Design review of a nanobody against a Reinekea YfcL family protein

The site on this YfcL family protein from Reinekea posed a problem of mixed chemistry. Its largely helical surface set aromatic and aliphatic side chains among several carboxylates and an arginine, so a binder had to cover nonpolar surface while accommodating charges that are costly to strip of water. Nothing was measured here: structures and outcomes alike were computed predictions.

Target sequence: MSNLTADLNLEATQWSTQTVSALKQYEQSCADDQLFYIGYLIPLVERLELEDESLQATVEQWHTNYRGYVEQCMAEDNMSASDRQGVLQVFTEVLG

Starting nanobody sequence: EVQLVESGGGLVQAGGSLRLSCVASGITISDDFMAWYRQPPGNERDWVATIYLGLTRYADSVKGRFTVSRDNAKNTLYLQMNSLEPEDTATYYCWDNKYDIWGQGTLVTVSS

Folding the sequences together gives this model.
Amino acid sequence: MSNLTADLNLEATQWSTQTVSALKQYEQSCADDQLFYIGYLIPLVERLELEDESLQATVEQWHTNYRGYVEQCMAEDNMSASDRQGVLQVFTEVLG
Amino acid sequence: EVQLVESGGGLVQAGGSLRLSCVASGITISDDFMAWYRQPPGNERDWVATIYLGLTRYADSVKGRFTVSRDNAKNTLYLQMNSLEPEDTATYYCWDNKYDIWGQGTLVTVSS
Repeated sequence: MSNLTADLNLEATQWSTQTVSALKQYEQSCADDQLFYIGYLIPLVERLELEDESLQATVEQWHTNYRGYVEQCMAEDNMSASDRQGVLQVFTEVLG
Repeated sequence: EVQLVESGGGLVQAGGSLRLSCVASGITISDDFMAWYRQPPGNERDWVATIYLGLTRYADSVKGRFTVSRDNAKNTLYLQMNSLEPEDTATYYCWDNKYDIWGQGTLVTVSS
């Protein structure tokens, strides 16, 4: 059976809800260092939802937008190279 | 109005201690990912400490000397600073990631 849901456009709230859920599920089994990276990521989903509240996009497009937003925020926050790598590693493990 | 207000800064001699407070109003900070940053005179803002849920994390330069904590009943984040050094001289800011808000800062000056 083909997976037709991968091609569907999601509203911002739909994308945000499922993305926060995935991050929180990973949070239950991750190491303490990864917990801080998840804690950084979750609020950014909600902040991006509000910035792009009218956007409808595929899951892949949303995750591309979210990755760019995370990278922008880490640069603005003067995050260390090792913490930036840790955040993005968790991003990839949870969201692909 | 949503805001964070730091207090407790001042002039202290090297080896001394201070406790900074960050009082939140208009929001509840329980369990939020929050951090202390500091900006030395003429320099960029540096990360100091983070609290998320009940876990804490510290920059190497302050580890063992500074303790971050949170009192949910008072809606307040604290930074206990012990064994202060002149290099700790900076304006200290608290930050809440969920709301992306910063306090106005409180100045700490450590004299030798």

Residues were numbered sequentially along each chain, with no antibody numbering scheme. In the starting model, binder Phe33 in CDR1 lay against target Phe36, Gly39 and Tyr40. From CDR2, Thr50, Tyr52, Leu55 and Arg57 gathered around target Phe36, while Asn97 and Asp100 of CDR3 met target Arg47. Each candidate was made from, and compared with, the best design so far, called the parent sequence.

With N97L/D100N, the binder was predicted to hold the target more avidly. Binder Asn97 had hydrogen-bonded to the backbone of target Tyr40 and to Arg47. Leucine gave up those side-chain bonds, kept the backbone bond to Arg47 and rested against target Tyr40 and Pro43. Binder Asn100 stayed against Arg47 without the aspartate's salt bridge. Elsewhere, the binder's framework Tyr37 gained a hydrogen bond to the backbone of target Asp77, and binder Trp95 settled against that aspartate. Neither mutation could be credited from this pair alone, and both entered the parent sequence.

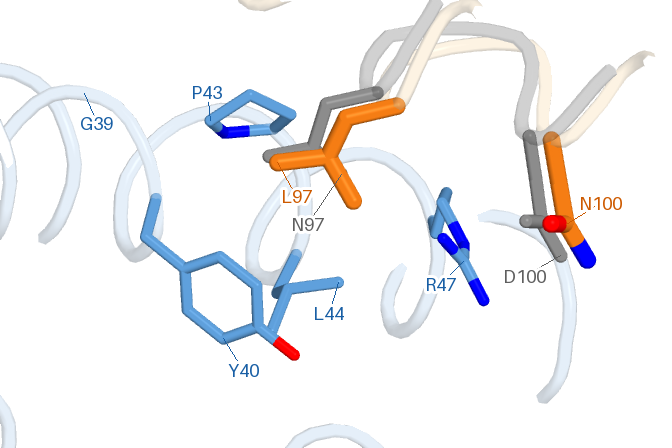
N97L/D100N beside target Tyr40, Pro43 and Arg47, with old side chains in gray, new ones in orange and target residues in blue. In every panel, a dashed line is a polar contact in that particular model; the discussion ignores those that don't recur across predictions.

For L53E/R57S, the computed verdict was a far worse binder. Binder Leu53 had only grazed target Glu27, and glutamate there put like charges close together. Serine at binder position 57 still touched target Phe36 but lost the arginine's salt bridge to target Asp83. Either electrostatic change could have been responsible.

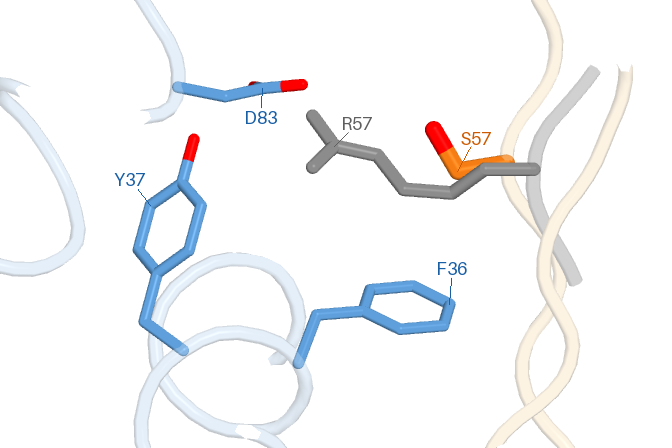
R57S with target Phe36, Tyr37 and Asp83.

R57K/L97F made predicted binding much weaker. Binder Lys57 preserved both the contact with target Phe36 and the bridge to Asp83. Binder Phe97 spread beyond target Tyr40 and Pro43 to Leu44 and Arg47, but its backbone bond to Arg47 disappeared, as did the contacts of binder Tyr37 and Trp95 with target Asp77. The ring may have been too bulky for CDR3 to seat as before, although a cost from the lysine could not be excluded.

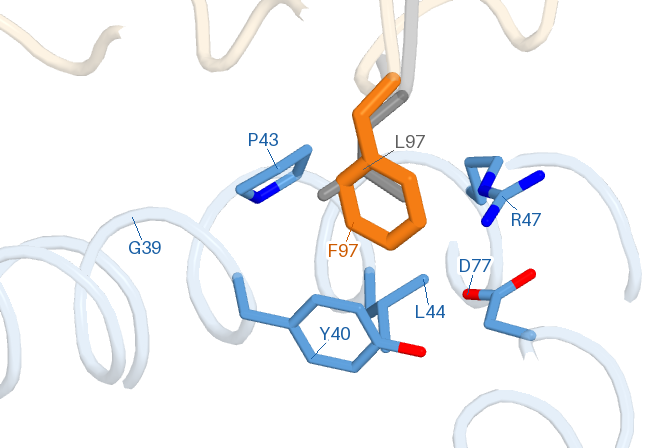
L97F among target Tyr40, Pro43, Leu44, Arg47 and Asp77.

N100D pushed predicted binding essentially nowhere, and the parent sequence kept Asn100. Aspartate restored the salt bridge to target Arg47, perhaps repaying little more than the cost of desolvating the charges. Because this candidate differed from the starting nanobody only by N97L, it pointed to the leucine as the source of the earlier gain.

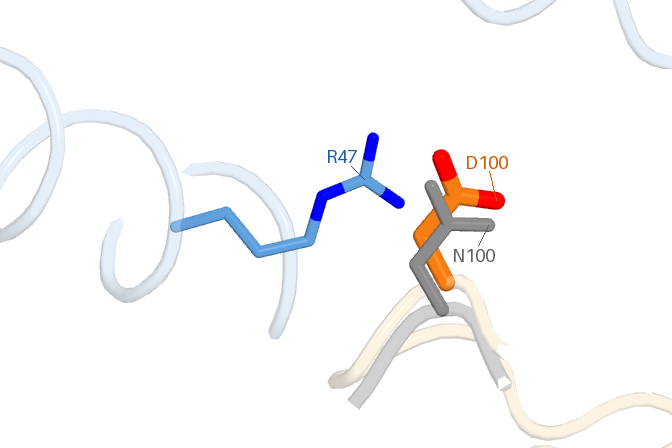
N100D next to target Arg47.

With F33Y, the binder was expected to bind more avidly, and the mutation was carried forward. Binder Tyr33 covered target Phe36, Gly39 and Tyr40 just as phenylalanine had. The added hydroxyl made no new hydrogen bond in this model, so the contacts did not explain the gain.

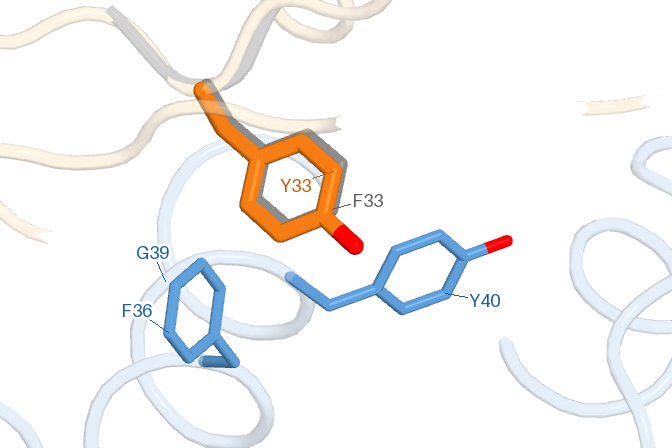
F33Y against target Phe36, Gly39 and Tyr40.

The prediction for L53K was a roughly neutral change, and leucine stayed. Binder Leu53 had only brushed target Glu27 and Leu35, and lysine skimmed Glu27 without forming a salt bridge. A positive charge so loosely placed at the rim apparently added little.

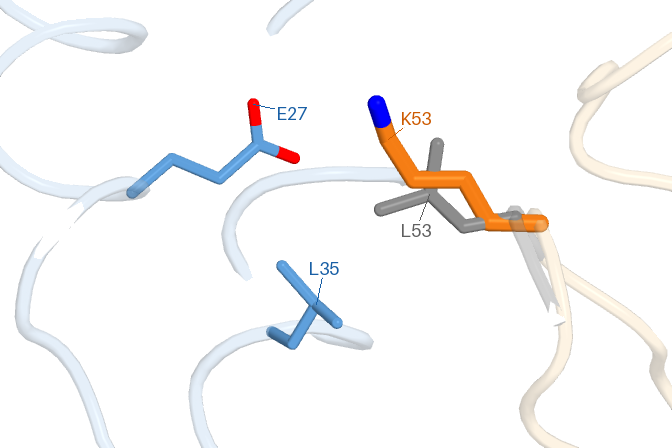
L53K near target Glu27 and Leu35.

T50F/Y52L made modelled binding far weaker. In the parent sequence, Thr50 touched target Phe36, while Tyr52 hydrogen-bonded to target Glu27 and lay across Leu35, Phe36 and Gly39. The candidate could not be placed reliably on the target, so its contacts were unknown. Crowding by the larger residue at 50 and loss of the tyrosine's ring and hydroxyl were both plausible causes.

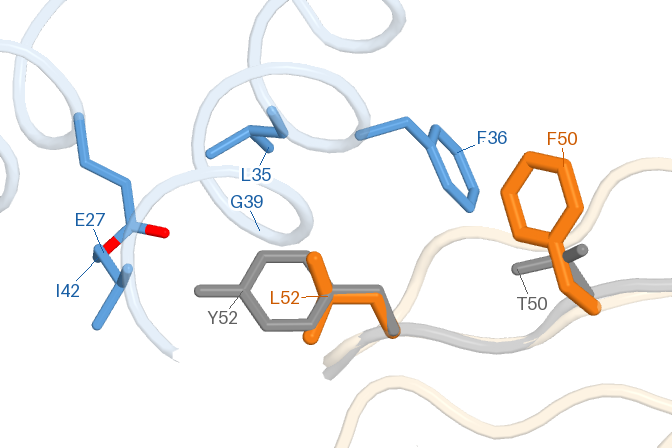
T50F/Y52L laid onto the parent sequence's pose, with target Glu27, Leu35, Phe36 and Gly39.

Y52W pushed predicted binding sharply downward. Tryptophan still reached target Leu35 and Gly39 but lost the tyrosine's hydrogen bond to Glu27 and its contact with Phe36. Binder Tyr33 also came away from target Phe36, and binder Leu55 from target Asp32. This single mutation suggested that aromatic character was not enough, and that the position needed tyrosine's particular shape, its hydroxyl, or both.

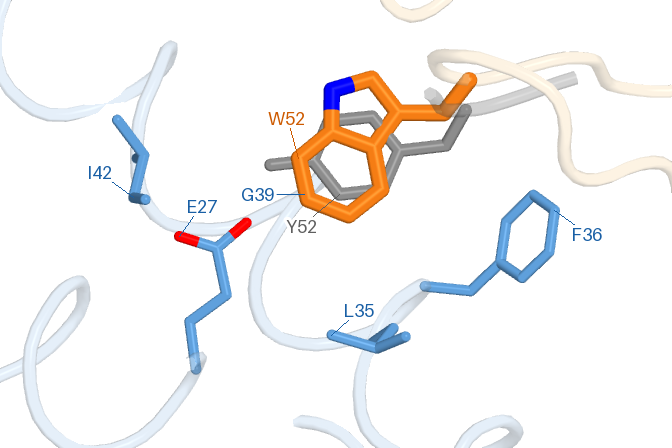
Y52W with target Glu27, Leu35, Phe36 and Gly39.

With L97P/N100L, the binder was predicted to bind far less avidly. Binder Pro97 kept contact with target Pro43 but lost Tyr40 and the backbone bond to Arg47. Binder Leu100 lay against Arg47, as asparagine had. Proline restricts the backbone and offers less reach than leucine, which made it the likelier cause, though the two mutations were not separated.

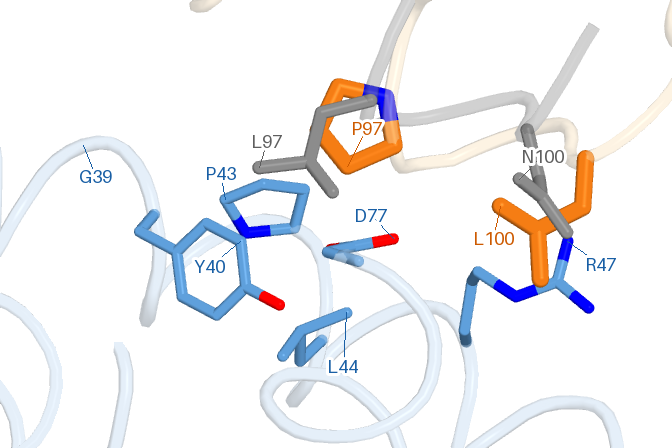
L97P/N100L beside target Tyr40, Pro43 and Arg47.

K98L/N100Q came out of the calculation as a much worse binder. Binder Lys98 had made only glancing contact with target Pro43, Glu46 and Arg47, whereas leucine pressed against Pro43 and Glu46. Binder Gln100 added a hydrogen bond to Arg47. These closer contacts did not account for the loss, although trading a positive charge for a nonpolar group beside target Glu46 may have been unfavorable.

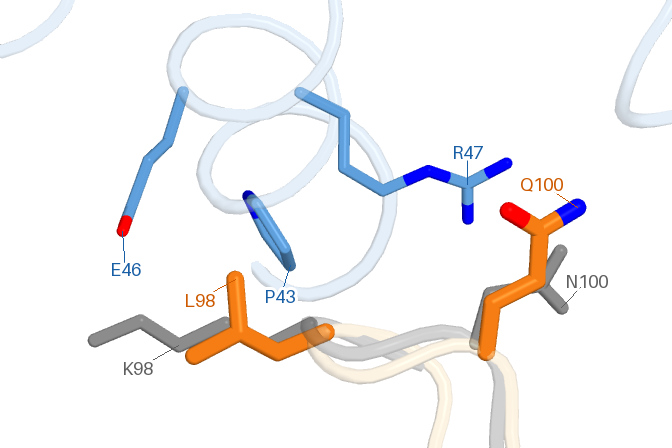
K98L/N100Q with target Pro43, Glu46 and Arg47.

Y33L/L53R made computed binding much weaker. Binder Leu33 retained target Gly39 and Tyr40 but no longer reached Phe36. Binder Arg53 formed a salt bridge with target Glu27, where leucine had scarcely made contact. The likeliest reading was that the new bridge could not make up for losing the aromatic ring at 33, although the arginine might have carried its own cost.

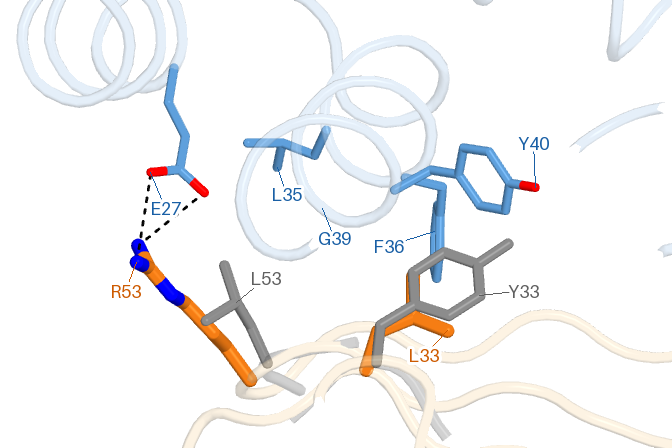
Y33L/L53R with target Glu27, Phe36, Gly39 and Tyr40.

L55K/T56V pushed predicted binding upward, and both mutations joined the parent sequence. Binder Leu55 had rested against target Asp32, Leu35 and Phe36. Lysine kept the nonpolar contacts and formed a salt bridge with Asp32, as suited a hydrocarbon chain ending in a positive charge. Binder Val56, like threonine before it, only grazed target Phe36. The contacts favored Lys55 as the explanation, but no candidate isolated it.

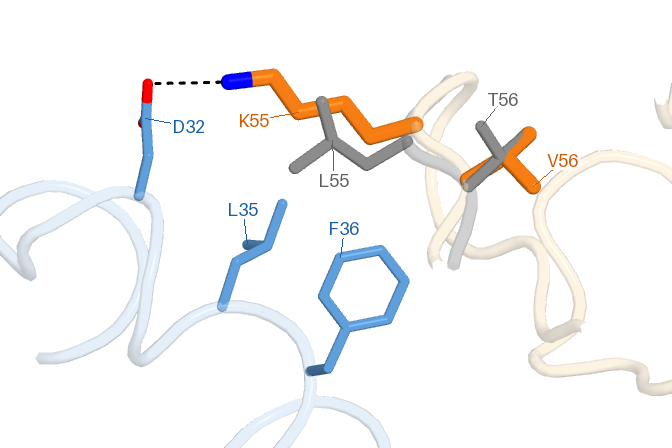
L55K/T56V beside target Asp32, Leu35 and Phe36.

With L97G, the binder was expected to hold the target far less avidly. Glycine kept the backbone bond to target Arg47 but lost the leucine's contacts with Tyr40 and Pro43, and binder Tyr37 and Trp95 parted from target Asp77. A new hydrogen bond from binder Tyr33 to the backbone of target Phe36, and closer contact between binder Leu53 and target Glu27, did not compensate. The leucine side chain therefore seemed important in itself, probably both filling space and steadying the loop.

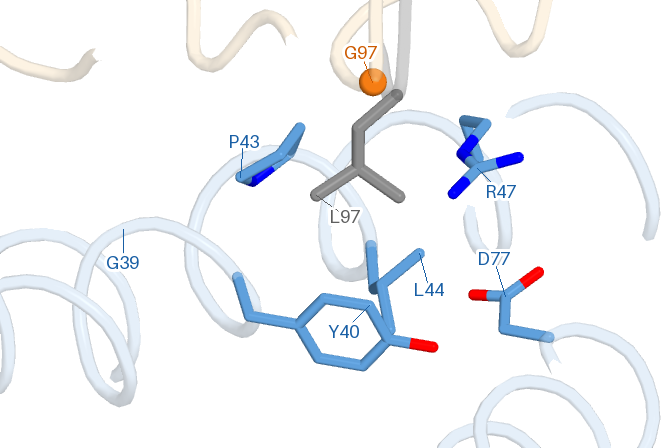
L97G with target Tyr40, Pro43, Arg47 and Asp77.

For Y33N/Y52G, the prediction was a far worse binder. No dependable binding orientation emerged, so new contacts could not be read. The pair removed the binder rings that had together covered target Leu35, Phe36, Gly39 and Tyr40, along with the hydrogen bond to Glu27, and presumably dismantled the core of the interface.

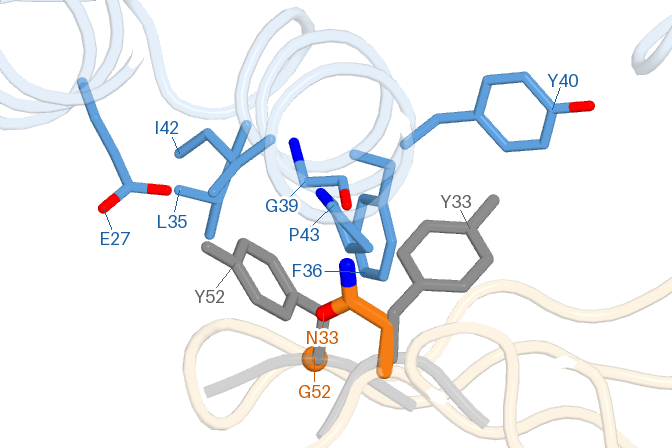
Y33N/Y52G laid onto the parent sequence's pose, with target Glu27, Leu35, Phe36, Gly39 and Tyr40.

Y52E/R57H made predicted binding far weaker, and the placement of this candidate was also uncertain. In the parent sequence, Tyr52 had hydrogen-bonded to target Glu27 and Arg57 had paired with target Asp83. Glutamate would be expected to repel Glu27, and the shorter, mostly neutral histidine would be a poor partner for Asp83.

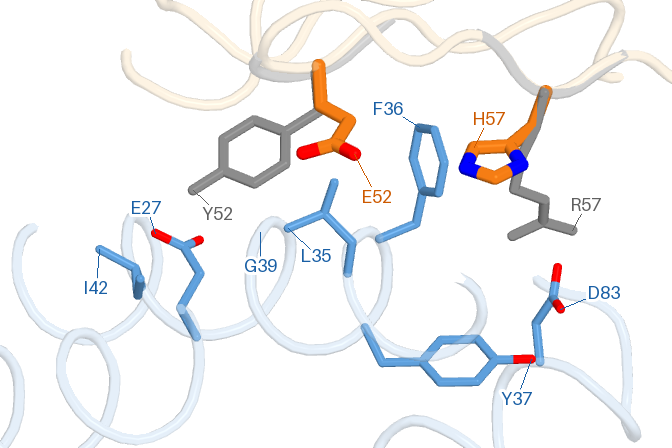
Y52E/R57H laid onto the parent sequence's pose, with target Glu27, Leu35, Phe36 and Asp83.

K55I/N100E pushed modelled binding downward. Binder Ile55 kept target Phe36 but lost Leu35 and the salt bridge to Asp32. Binder Glu100 gained a bridge to target Arg47, while binder Tyr37 lost its hydrogen bond to target Asp77. The result fitted the idea that charge pairing was worth more at position 55 than at 100, without proving it.

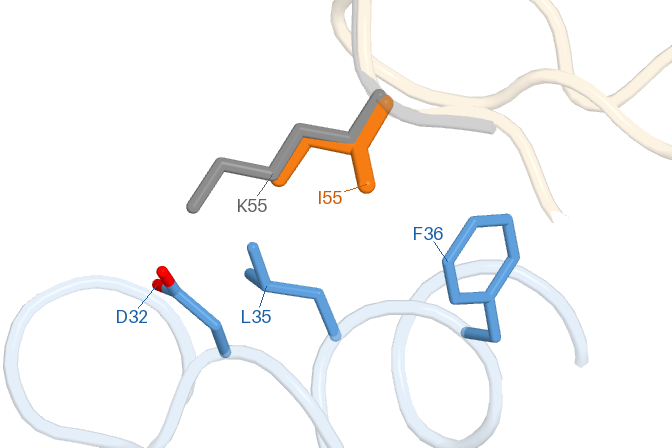
K55I with target Asp32, Leu35 and Phe36.

The best design overall carried F33Y/L55K/T56V/N97L/D100N. It was predicted to bind far better than the starting nanobody, and its interface was modelled with confidence.

Final sequence: EVQLVESGGGLVQAGGSLRLSCVASGITISDDYMAWYRQPPGNERDWVATIYLGKVRYADSVKGRFTVSRDNAKNTLYLQMNSLEPEDTATYYCWDLKYNIWGQGTLVTVSS

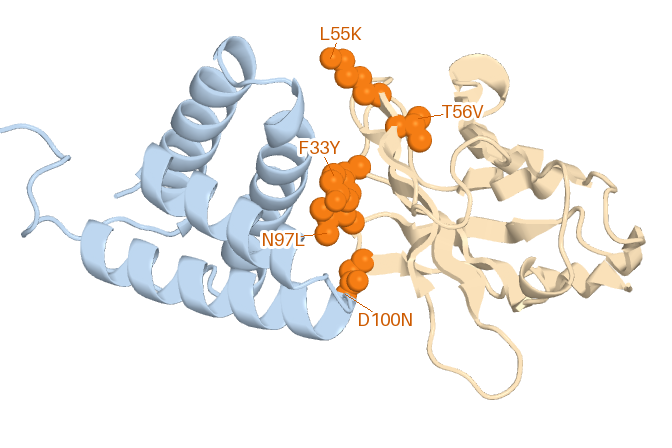
The whole final complex, with the target in pale blue, the binder in pale orange and side chains that differ from the start as orange spheres.

The predictions favored an aromatic core over target Leu35, Phe36, Gly39 and Tyr40. Tyrosine did best at binder position 33, and every candidate that replaced binder Tyr52, the hydrogen-bond partner of target Glu27, fared far worse. They also favored leucine at binder position 97, a medium-sized aliphatic side chain against target Tyr40 and Pro43, accompanied by binder Tyr37 and Trp95 meeting target Asp77. Long, positively charged side chains suited binder positions 55 and 57, where they could lie along target Phe36 and pair with Asp32 and Asp83 respectively, though that evidence came from paired mutations.

Lysine at binder position 53 and a salt bridge from position 100 brought no predicted benefit. The clearest things to avoid in the binder were tryptophan at 52 and glycine at 97. With less certainty, the predictions also argued against nonaromatic residues at 33, bulk at 50, phenylalanine or proline at 97, leucine in place of Lys98, and acidic side chains facing target Glu27.